The target is Archease, a tRNA m5C methyltransferase chaperone from a Thermoplasmata archaeon.

Target sequence: MGIWATGGTPAELFEALGLGLFALQTDLRRVEAREERALSATGVDPISLTVAYLNQLLLLQTVEGFLVRSIEARPIGRPPTGVLASVSGEKYDPARHHLRIEVKAITLHDLVIDLERGRARVIVDI

Starting minibinder sequence: DEAVARVKPRVEAKAKELGRKVIVEVEQLGKFVFVFIYPDDDDDDYYYEYDEEDDYLVEAILEAIAPLGREFGGFAIVVLLLNN

This is the structural model for those sequences.
């Protein structure tokens, strides 16, 4: 399974990647923004930062059953070594949500983060 | 939606040009356009490994639809390769 994302800014790129992670798992149009969560991640380079960021998002689902509808990301530094994210969504409800697949892990396989072109590729393990 | 109607045919045409049998679905959520690509293979009921042909396909698709992103004010594109 793979996520290829574009974004006009680093913030949009992180937002697109995170939303792609949840769009693989369920129909985002059926997820309501009822609750908010905050998360942060750090990394010494864009690749490690991206993996840490996506792992924090994945923990919301694996630990709480939380499905993300929207993300506001704020990368820190130039190039970024941190990101703050505010997410909105709700806990999984089998009466309203249909899960497609479950993502088990974010991999380092062929990971691409090109902040200048605003493109990223992330391969996930299911 | 107008972005969905313009994106889906371009993705399908590029996949056909590259000889890939896929099913394409496109959805929009705000400034994000999601392009879902499913294998259209009669015997593919299992997860298959991502390879260079899949990457080539997706990169070609992104190039084919990138002008639409600029035309519509820079919406973000997310391509998802799925196996169902």
């Amino acid at each position: 399974m793979g996520i290829w994302a574009t974004g006009g800014t680093p913030a949009e790129l992180f937002e697109a990647l995170g939303l792609g992670l949840f769009a693989l798992q369920t129909d985002l149009r059926r997820v309501e923004a009822r609750e908010e969560r905050a998360l942060s991640a750090t990394g010494v380079d864009p690749i490690s930062l991206t993996v840490a960021y996506l792992n924090q998002l994945l923990l919301l689902q694996t630990v709480e059953g939380f499905l993300v509808r929207s993300i506001e990301a704020r990368p820190i530094g130039r190039p970024p070594t941190g990101v703050l994210a505010s997410v909105s969504g709700e806990k999984y409800d089998p009466a309203r949500h249909h899960l497609r697949i479950e993502v088990k892990a974010i991999t380092l396989h062929d990971l691409v983060i090109d902040l200048e072109r605003g493109r990223a590729r992330v391969i996930v393990d299911i | 939606d107008e972005a969905v109607a313009r994106v889906k045919p371009r993705v399908e045409a590029k996949a056909k040009e590259l000889g890939r049998k896929v099913i394409v679905e496109v959805e929009q959520l705000g400034k994000f356009v999601f392009v879902f690509i499913y294998p259209d293979d009669d015997d593919d009921d299992y997860y298959y490994e991502y390879d260079e042909e899949d990457d080539y396909l997706v990169e070609a698709i992104l190039e084919a639809i990138a002008p639409l992103g600029r035309e519509f004010g820079g919406f973000a594109i997310v391509v998802l390769l799925l196996n169902n």

All structures and binding effects described here, however plausible, are computed rather than measured.

The first trial introduces Asp55Asn and Ala76Pro into the binder, and the predicted effect is positive. Asp55, in the second helix, hydrogen-bonds to target Trp4 and forms a salt bridge with target Arg121. The neutral asparagine hydrogen-bonds to both, suggesting that a charge is unnecessary here. Pro76, in the third strand, meets the target only lightly, as alanine did. Their contributions cannot be separated, and both enter the incumbent, the best design so far.

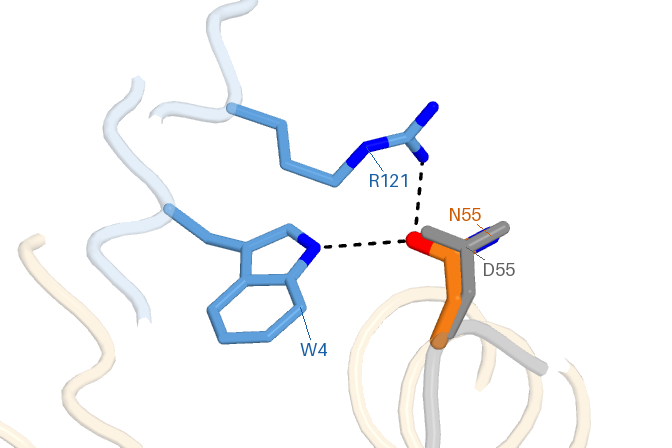
Asp55Asn beside target Trp4 and Arg121, with the old side chain in gray, the new in orange and target residues in blue. Throughout, dashed lines are the polar contacts of just the one model drawn; the text goes by what most predictions agree on, which may be fewer bonds.

Phe34Leu and Val58Ile come next and are predicted to be tolerated, with essentially no change in rank. In the second strand, Phe34 lies against target Leu19, Ala23 and Leu28, whereas leucine only grazes Ala23. Isoleucine at helix position 58 preserves valine's packing on target Trp4. The lost contacts may matter little, or the substitutions may offset each other. The incumbent stays.

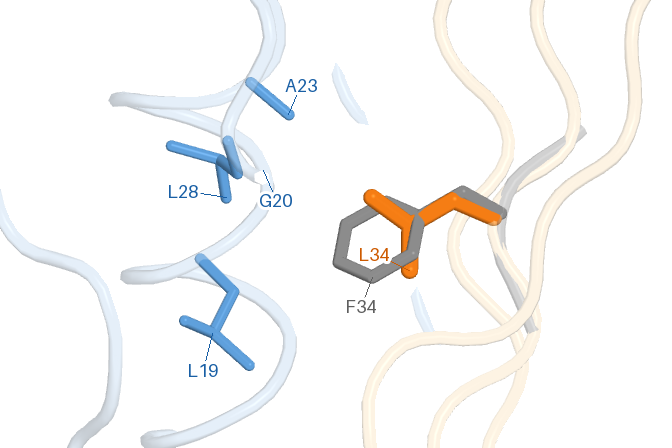
Phe34Leu with target Leu19, Gly20, Ala23 and Leu28.

The third trial pairs Asn55Asp with Leu82Ser and ranks lower. Aspartate restores the salt bridge to target Arg121. Near the binder's C terminus, Leu82 covers target Met1 and Leu24, but the small, polar serine scarcely reaches Met1. Either the reversal at 55 or the loss of hydrophobic cover could be responsible, and neither substitution is kept.

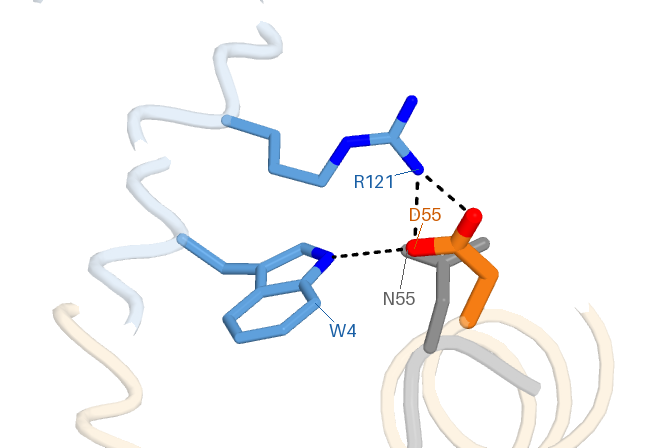
Asn55Asp with target Trp4 and Arg121.

With Pro76Tyr and Val78Met, both in the third strand, the predicted effect is negative. Tyrosine gains no firm contact despite its size, and methionine gives up valine's packing on target Ala16. Binder Lys31 and Phe32 also lose contacts with target Glu12 and Glu15. The larger side chains may fit poorly between the strand and this target helix, and the pair is discarded.

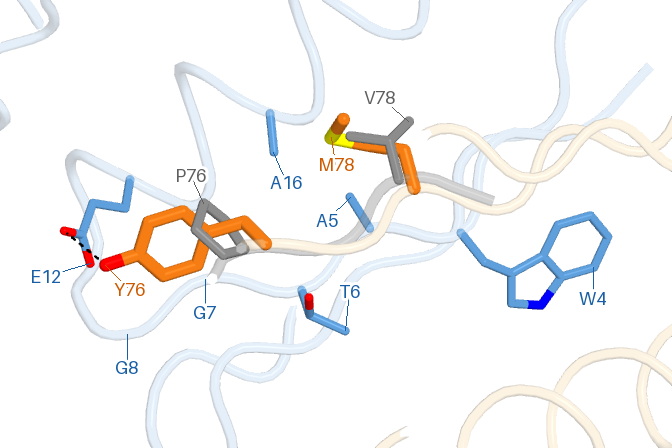
Val78Met and Pro76Tyr near target Trp4, Thr6, Glu12 and Ala16.

The fifth trial, Leu29Ile with Glu59Lys, is predicted to be damaging. In the first strand, isoleucine retains contact with target Leu28 but exchanges Arg69 for Arg29. Helix residue Glu59 loses its salt bridge to target Arg119, and lysine finds no stable partner. Placing a positive charge near arginine is a plausible cost, although untested alone. The incumbent is unchanged.

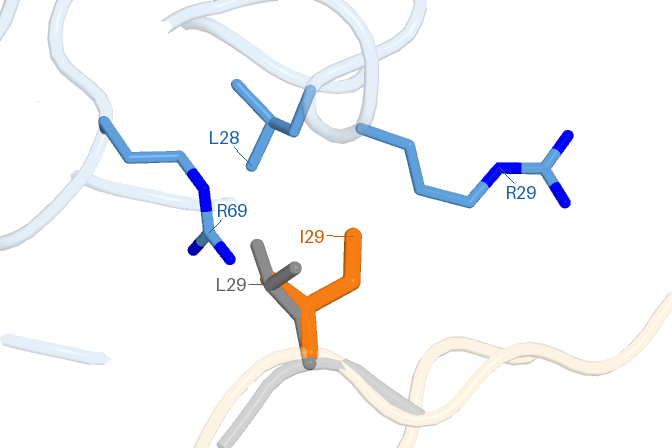
Leu29Ile with target Leu28, Arg29 and Arg69.

Combining Leu29Glu with Phe36Val also yields a design that ranks lower. Glutamate forms a salt bridge with target Arg69 but surrenders leucine's packing on that residue and on target Leu28. In the second strand, valine falls short of target Ala23, which Phe36 reaches. The new ion pair apparently cannot repay the lost packing, so both are dropped.

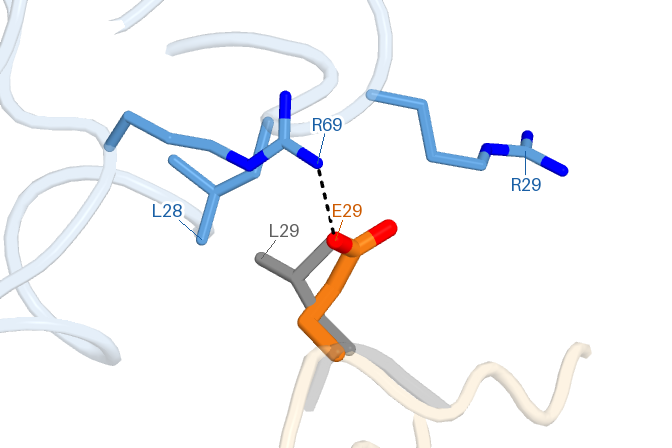
Leu29Glu with target Leu28, Arg29 and Arg69.

For Phe32Lys and Ile77Leu, the predicted effect is negative. Lysine still lies along target Glu15, Ala16 and Leu19, but neighboring binder Lys31 loses its salt bridges to target Glu12 and Glu15. Leu77 keeps the backbone hydrogen bonding to target Thr6 without isoleucine's packing there. A flexible, charged chain may replace the aromatic ring poorly, even while touching the same residues. Neither substitution is retained.

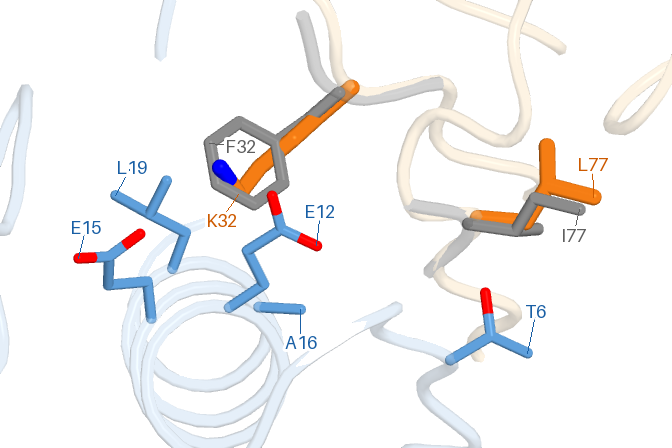
Ile77Leu and Phe32Lys with target Thr6, Glu12, Glu15, Ala16 and Leu19.

The eighth trial makes Phe75Val, Val79Leu and Leu82Pro, which together are predicted to be advantageous. The binder's third strand appears to slide by one residue along the target. Position 79, formerly paired through its backbone with target Trp4, now places leucine against target Ile3, Gly20, Ala23 and Leu24, the hydrophobic site previously held by binder Leu80. Val75 packs on target Glu12, where phenylalanine only brushed Thr6. Pro82 keeps target Met1 and trades Leu24 for Ile101 and Ile126. The new register may underlie the gain, but no single substitution can be credited. This design becomes the incumbent.

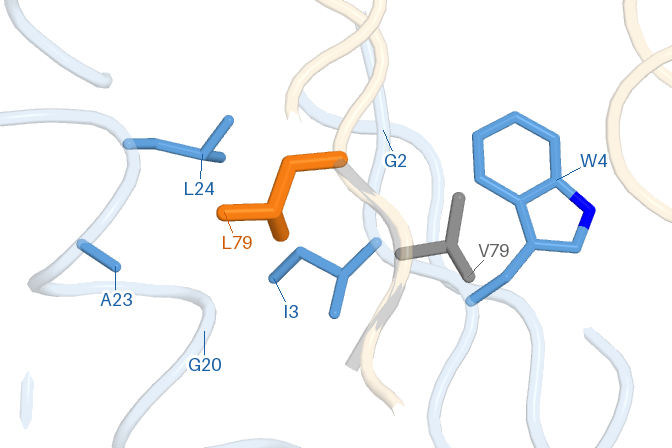
Val79Leu among target Ile3, Trp4, Gly20, Ala23 and Leu24.

Leu68Ile, in the second helix, and Gly74Ala, in the loop before the third strand, give a design that ranks higher. Neither position contacts the target consistently before or after, so the contacts offer no explanation. Alanine might restrict the loop's flexibility, but this is conjecture. Both substitutions are carried forward.

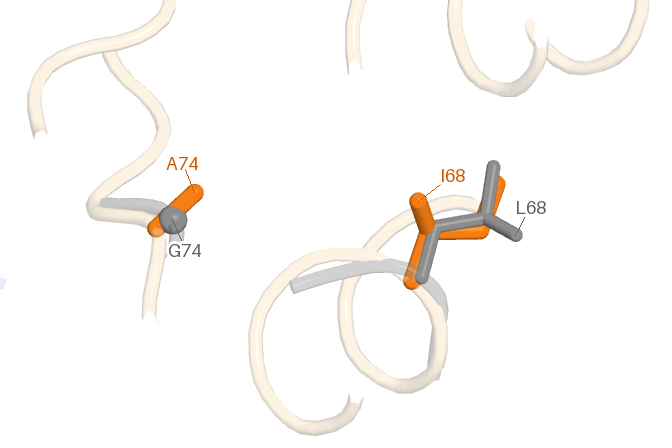
Leu68Ile and Gly74Ala, with no target residue near enough to be drawn.

The tenth trial combines Glu27His, Ile77Val and Leu80Tyr, and its predicted effect is negative. Glu27, in the first strand, forms salt bridges with target Arg29 and Arg100 despite lying near target Asp27. Histidine packs and hydrogen-bonds with Arg29 but loses the bridges. Val77 still meets target Ala16, and Tyr80 preserves the contacts with target Gly2 and Trp4, while binder Pro82 leaves target Ile101 and Ile126. Lost charge pairing and looser terminal packing may both contribute. The incumbent stands.

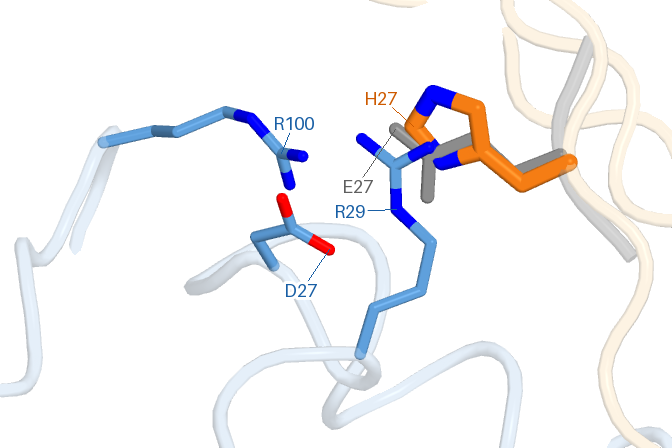
Glu27His with target Asp27, Arg29 and Arg100.

Leu80Phe and Pro82Ser together are predicted to be damaging. Phenylalanine reproduces leucine's backbone bond to target Gly2 and its packing on target Trp4. Serine, however, leaves target Ile101 and only skims Met1 and Ile126, and binder Pro76 loses its backbone pairing with target Thr6. As in the third trial, serine seems too small and polar for position 82, though again it is not tested alone. The pair is set aside.

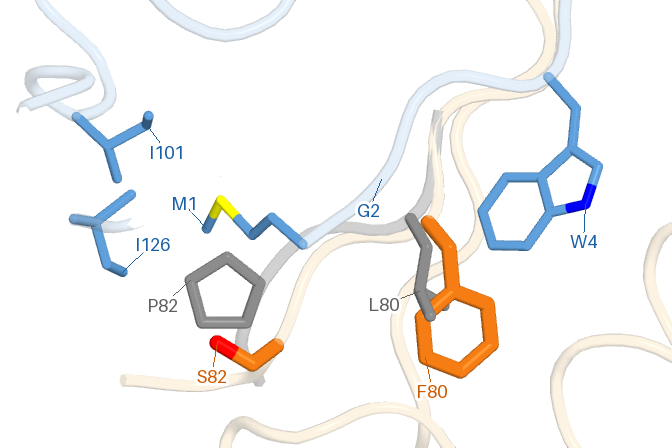
Leu80Phe and Pro82Ser with target Met1, Gly2, Trp4, Ile101 and Ile126.

With Phe32Val and Leu81Phe, the design ranks far lower. Valine abandons target Ala16 and hardly reaches Leu19. Phe81 extends leucine's contact with target Leu24 to Met1 and Ile101, yet binder Tyr50 loses its packing on target His109 and its hydrogen bond to Asp110. A gap at 32, or displacement by the larger ring at 81, could outweigh the added contacts. Neither is adopted.

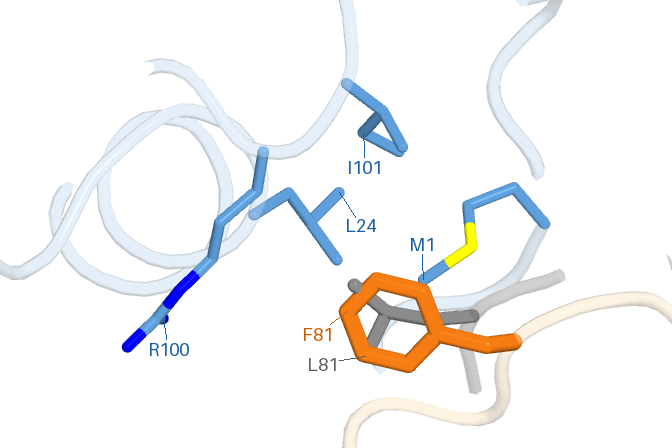
Leu81Phe with target Met1, Leu24, Arg100 and Ile101.

The thirteenth trial tests Gln28Asp and Tyr50Phe, with a strongly negative predicted effect. First-strand position 28 remains marginal to target Arg29. Loop residue Tyr50 packs on target Trp4, His109, Asp110 and Ile123 and hydrogen-bonds to Asp110. Phenylalanine keeps Trp4 and Ile123 but leaves His109 and Asp110 for Arg121. The missing hydroxyl is a likely cause, although aspartate, a poor strand former, could also unsettle the binder. The incumbent remains.

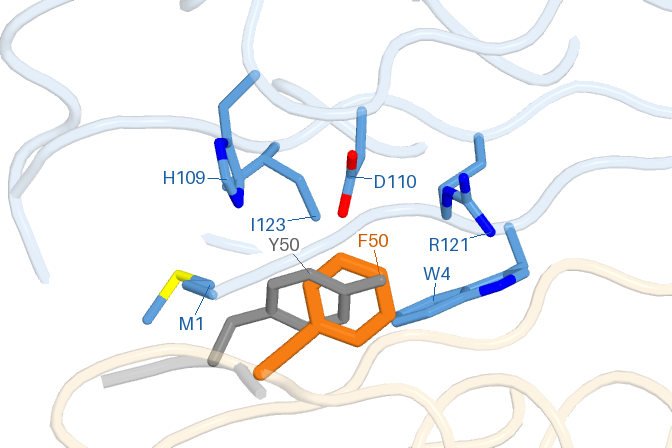
Tyr50Phe among target Trp4, His109, Asp110, Arg121 and Ile123.

Asn55Asp, Val75Leu and Pro82Leu are jointly predicted to be highly damaging. Asp55 forms a salt bridge with target Arg121 but loses the hydrogen bond to Trp4, and Leu75 gives up valine's packing on target Glu12. Leu82 returns to target Met1 and Leu24, while binder Ile77 again pairs with target Thr6. These contacts suggest that the strand slips back toward its original register, which may explain the decline. All three are rejected.

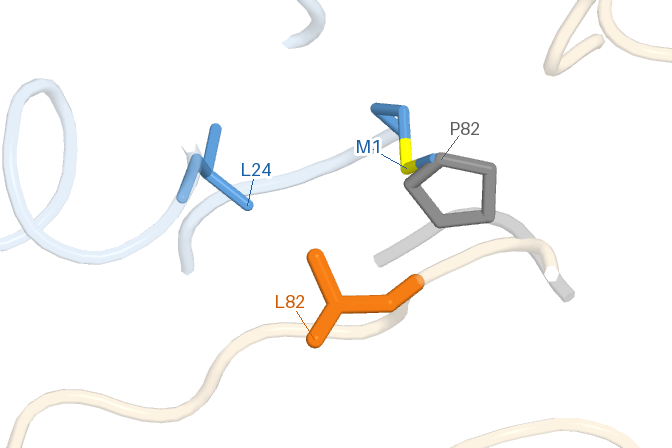
Pro82Leu with target Met1 and Leu24, the old binder being superimposed on the new pose.

The fifteenth trial, comprising Phe34Ile, Asn55Lys and Leu80Arg, ranks lower. Isoleucine holds target Ala23 but loses Leu19 and Leu28. Lys55 gains a salt bridge to target Asp110, while forfeiting asparagine's hydrogen bonds and bringing positive charge close to target Arg121. Arg80 maintains leucine's contacts with target Gly2 and Trp4. Because reduced packing at 34 was tolerated earlier, the added charges are reasonable suspects. The incumbent is retained.

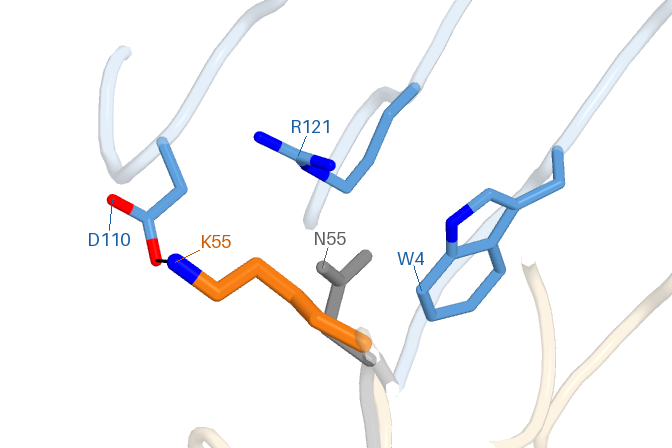
Asn55Lys with target Trp4, Asp110 and Arg121.

For Glu27Leu, Phe32Met and Glu59Lys, the predicted effect is strongly negative. Leu27 still packs on target Arg29 but cannot form salt bridges with it or with Arg100. Methionine keeps phenylalanine's contacts with target Ala16 and Leu19 and adds Glu15. Glu59, which pairs with target Arg121 in the incumbent, gives way to a lysine without a steady partner. Removing acidic residues from beside the target's arginines probably contributes to the loss, and the substitutions are not kept.

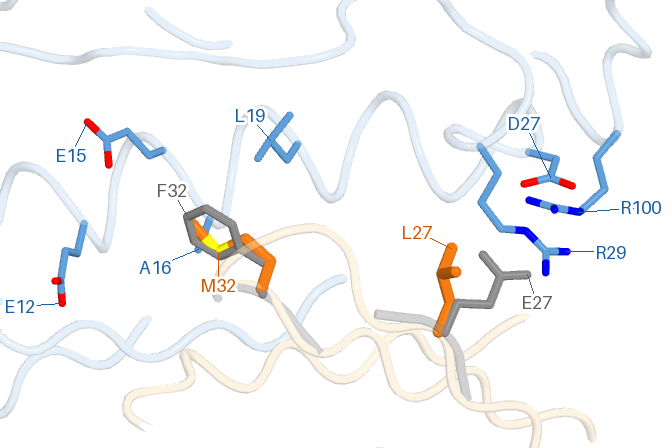
Phe32Met and Glu27Leu near target Ala16, Leu19, Arg29 and Arg100.

The best design overall is that of the ninth trial, carrying Asp55Asn, Leu68Ile, Gly74Ala, Phe75Val, Ala76Pro, Val79Leu and Leu82Pro. It ranks far higher than the starting design, and its interface is predicted with confidence.

Final minibinder sequence: DEAVARVKPRVEAKAKELGRKVIVEVEQLGKFVFVFIYPDDDDDDYYYEYDEEDNYLVEAILEAIAPIGREFGAVPIVLLLPNN

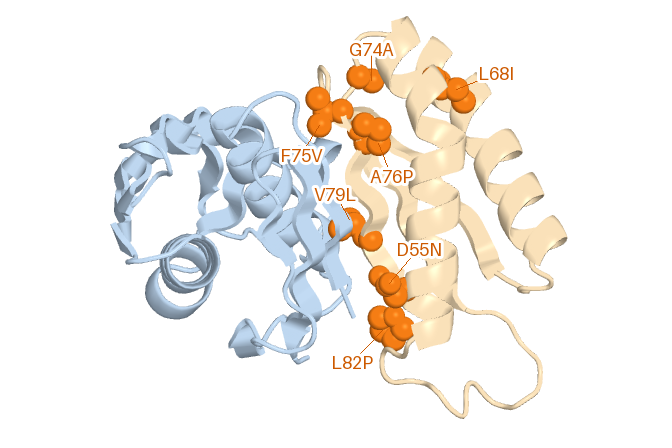
The complete final complex, with the target in pale blue, the binder in pale orange and side chains that differ from the start as orange spheres.

The predictions favor a binder whose strand pairs with target Gly2, Trp4 and Thr6 through the backbone of positions 80, 78 and 76. In this register, binder Leu79 occupies the hydrophobic site at target Ile3, Gly20, Ala23 and Leu24, Val75 meets target Glu12, and Pro82 covers target Met1, Ile101 and Ile126. Nonpolar binder residues at 29, 32, 34 and 36 line the target surface from Ala16 to Leu28, with phenylalanine preferred at 32 and 36 and some latitude at 34. Around target Trp4, the favored arrangement has aliphatic side chains at binder positions 58, 62 and 80, a tyrosine at 50 that can hydrogen-bond to target Asp110, and a neutral amide at 55. Binder glutamates at 27 and 59 complement the target's arginines, and Lys31 complements target Glu12.

Since substitutions were always tested in groups, each individual preference is an inference. With that qualification, the predictions argue against lysine at 55 or 59, serine at 82, smaller residues at 32 or 36, removal of the Glu27 charge or the Tyr50 hydroxyl, and changes that return the strand to its original register.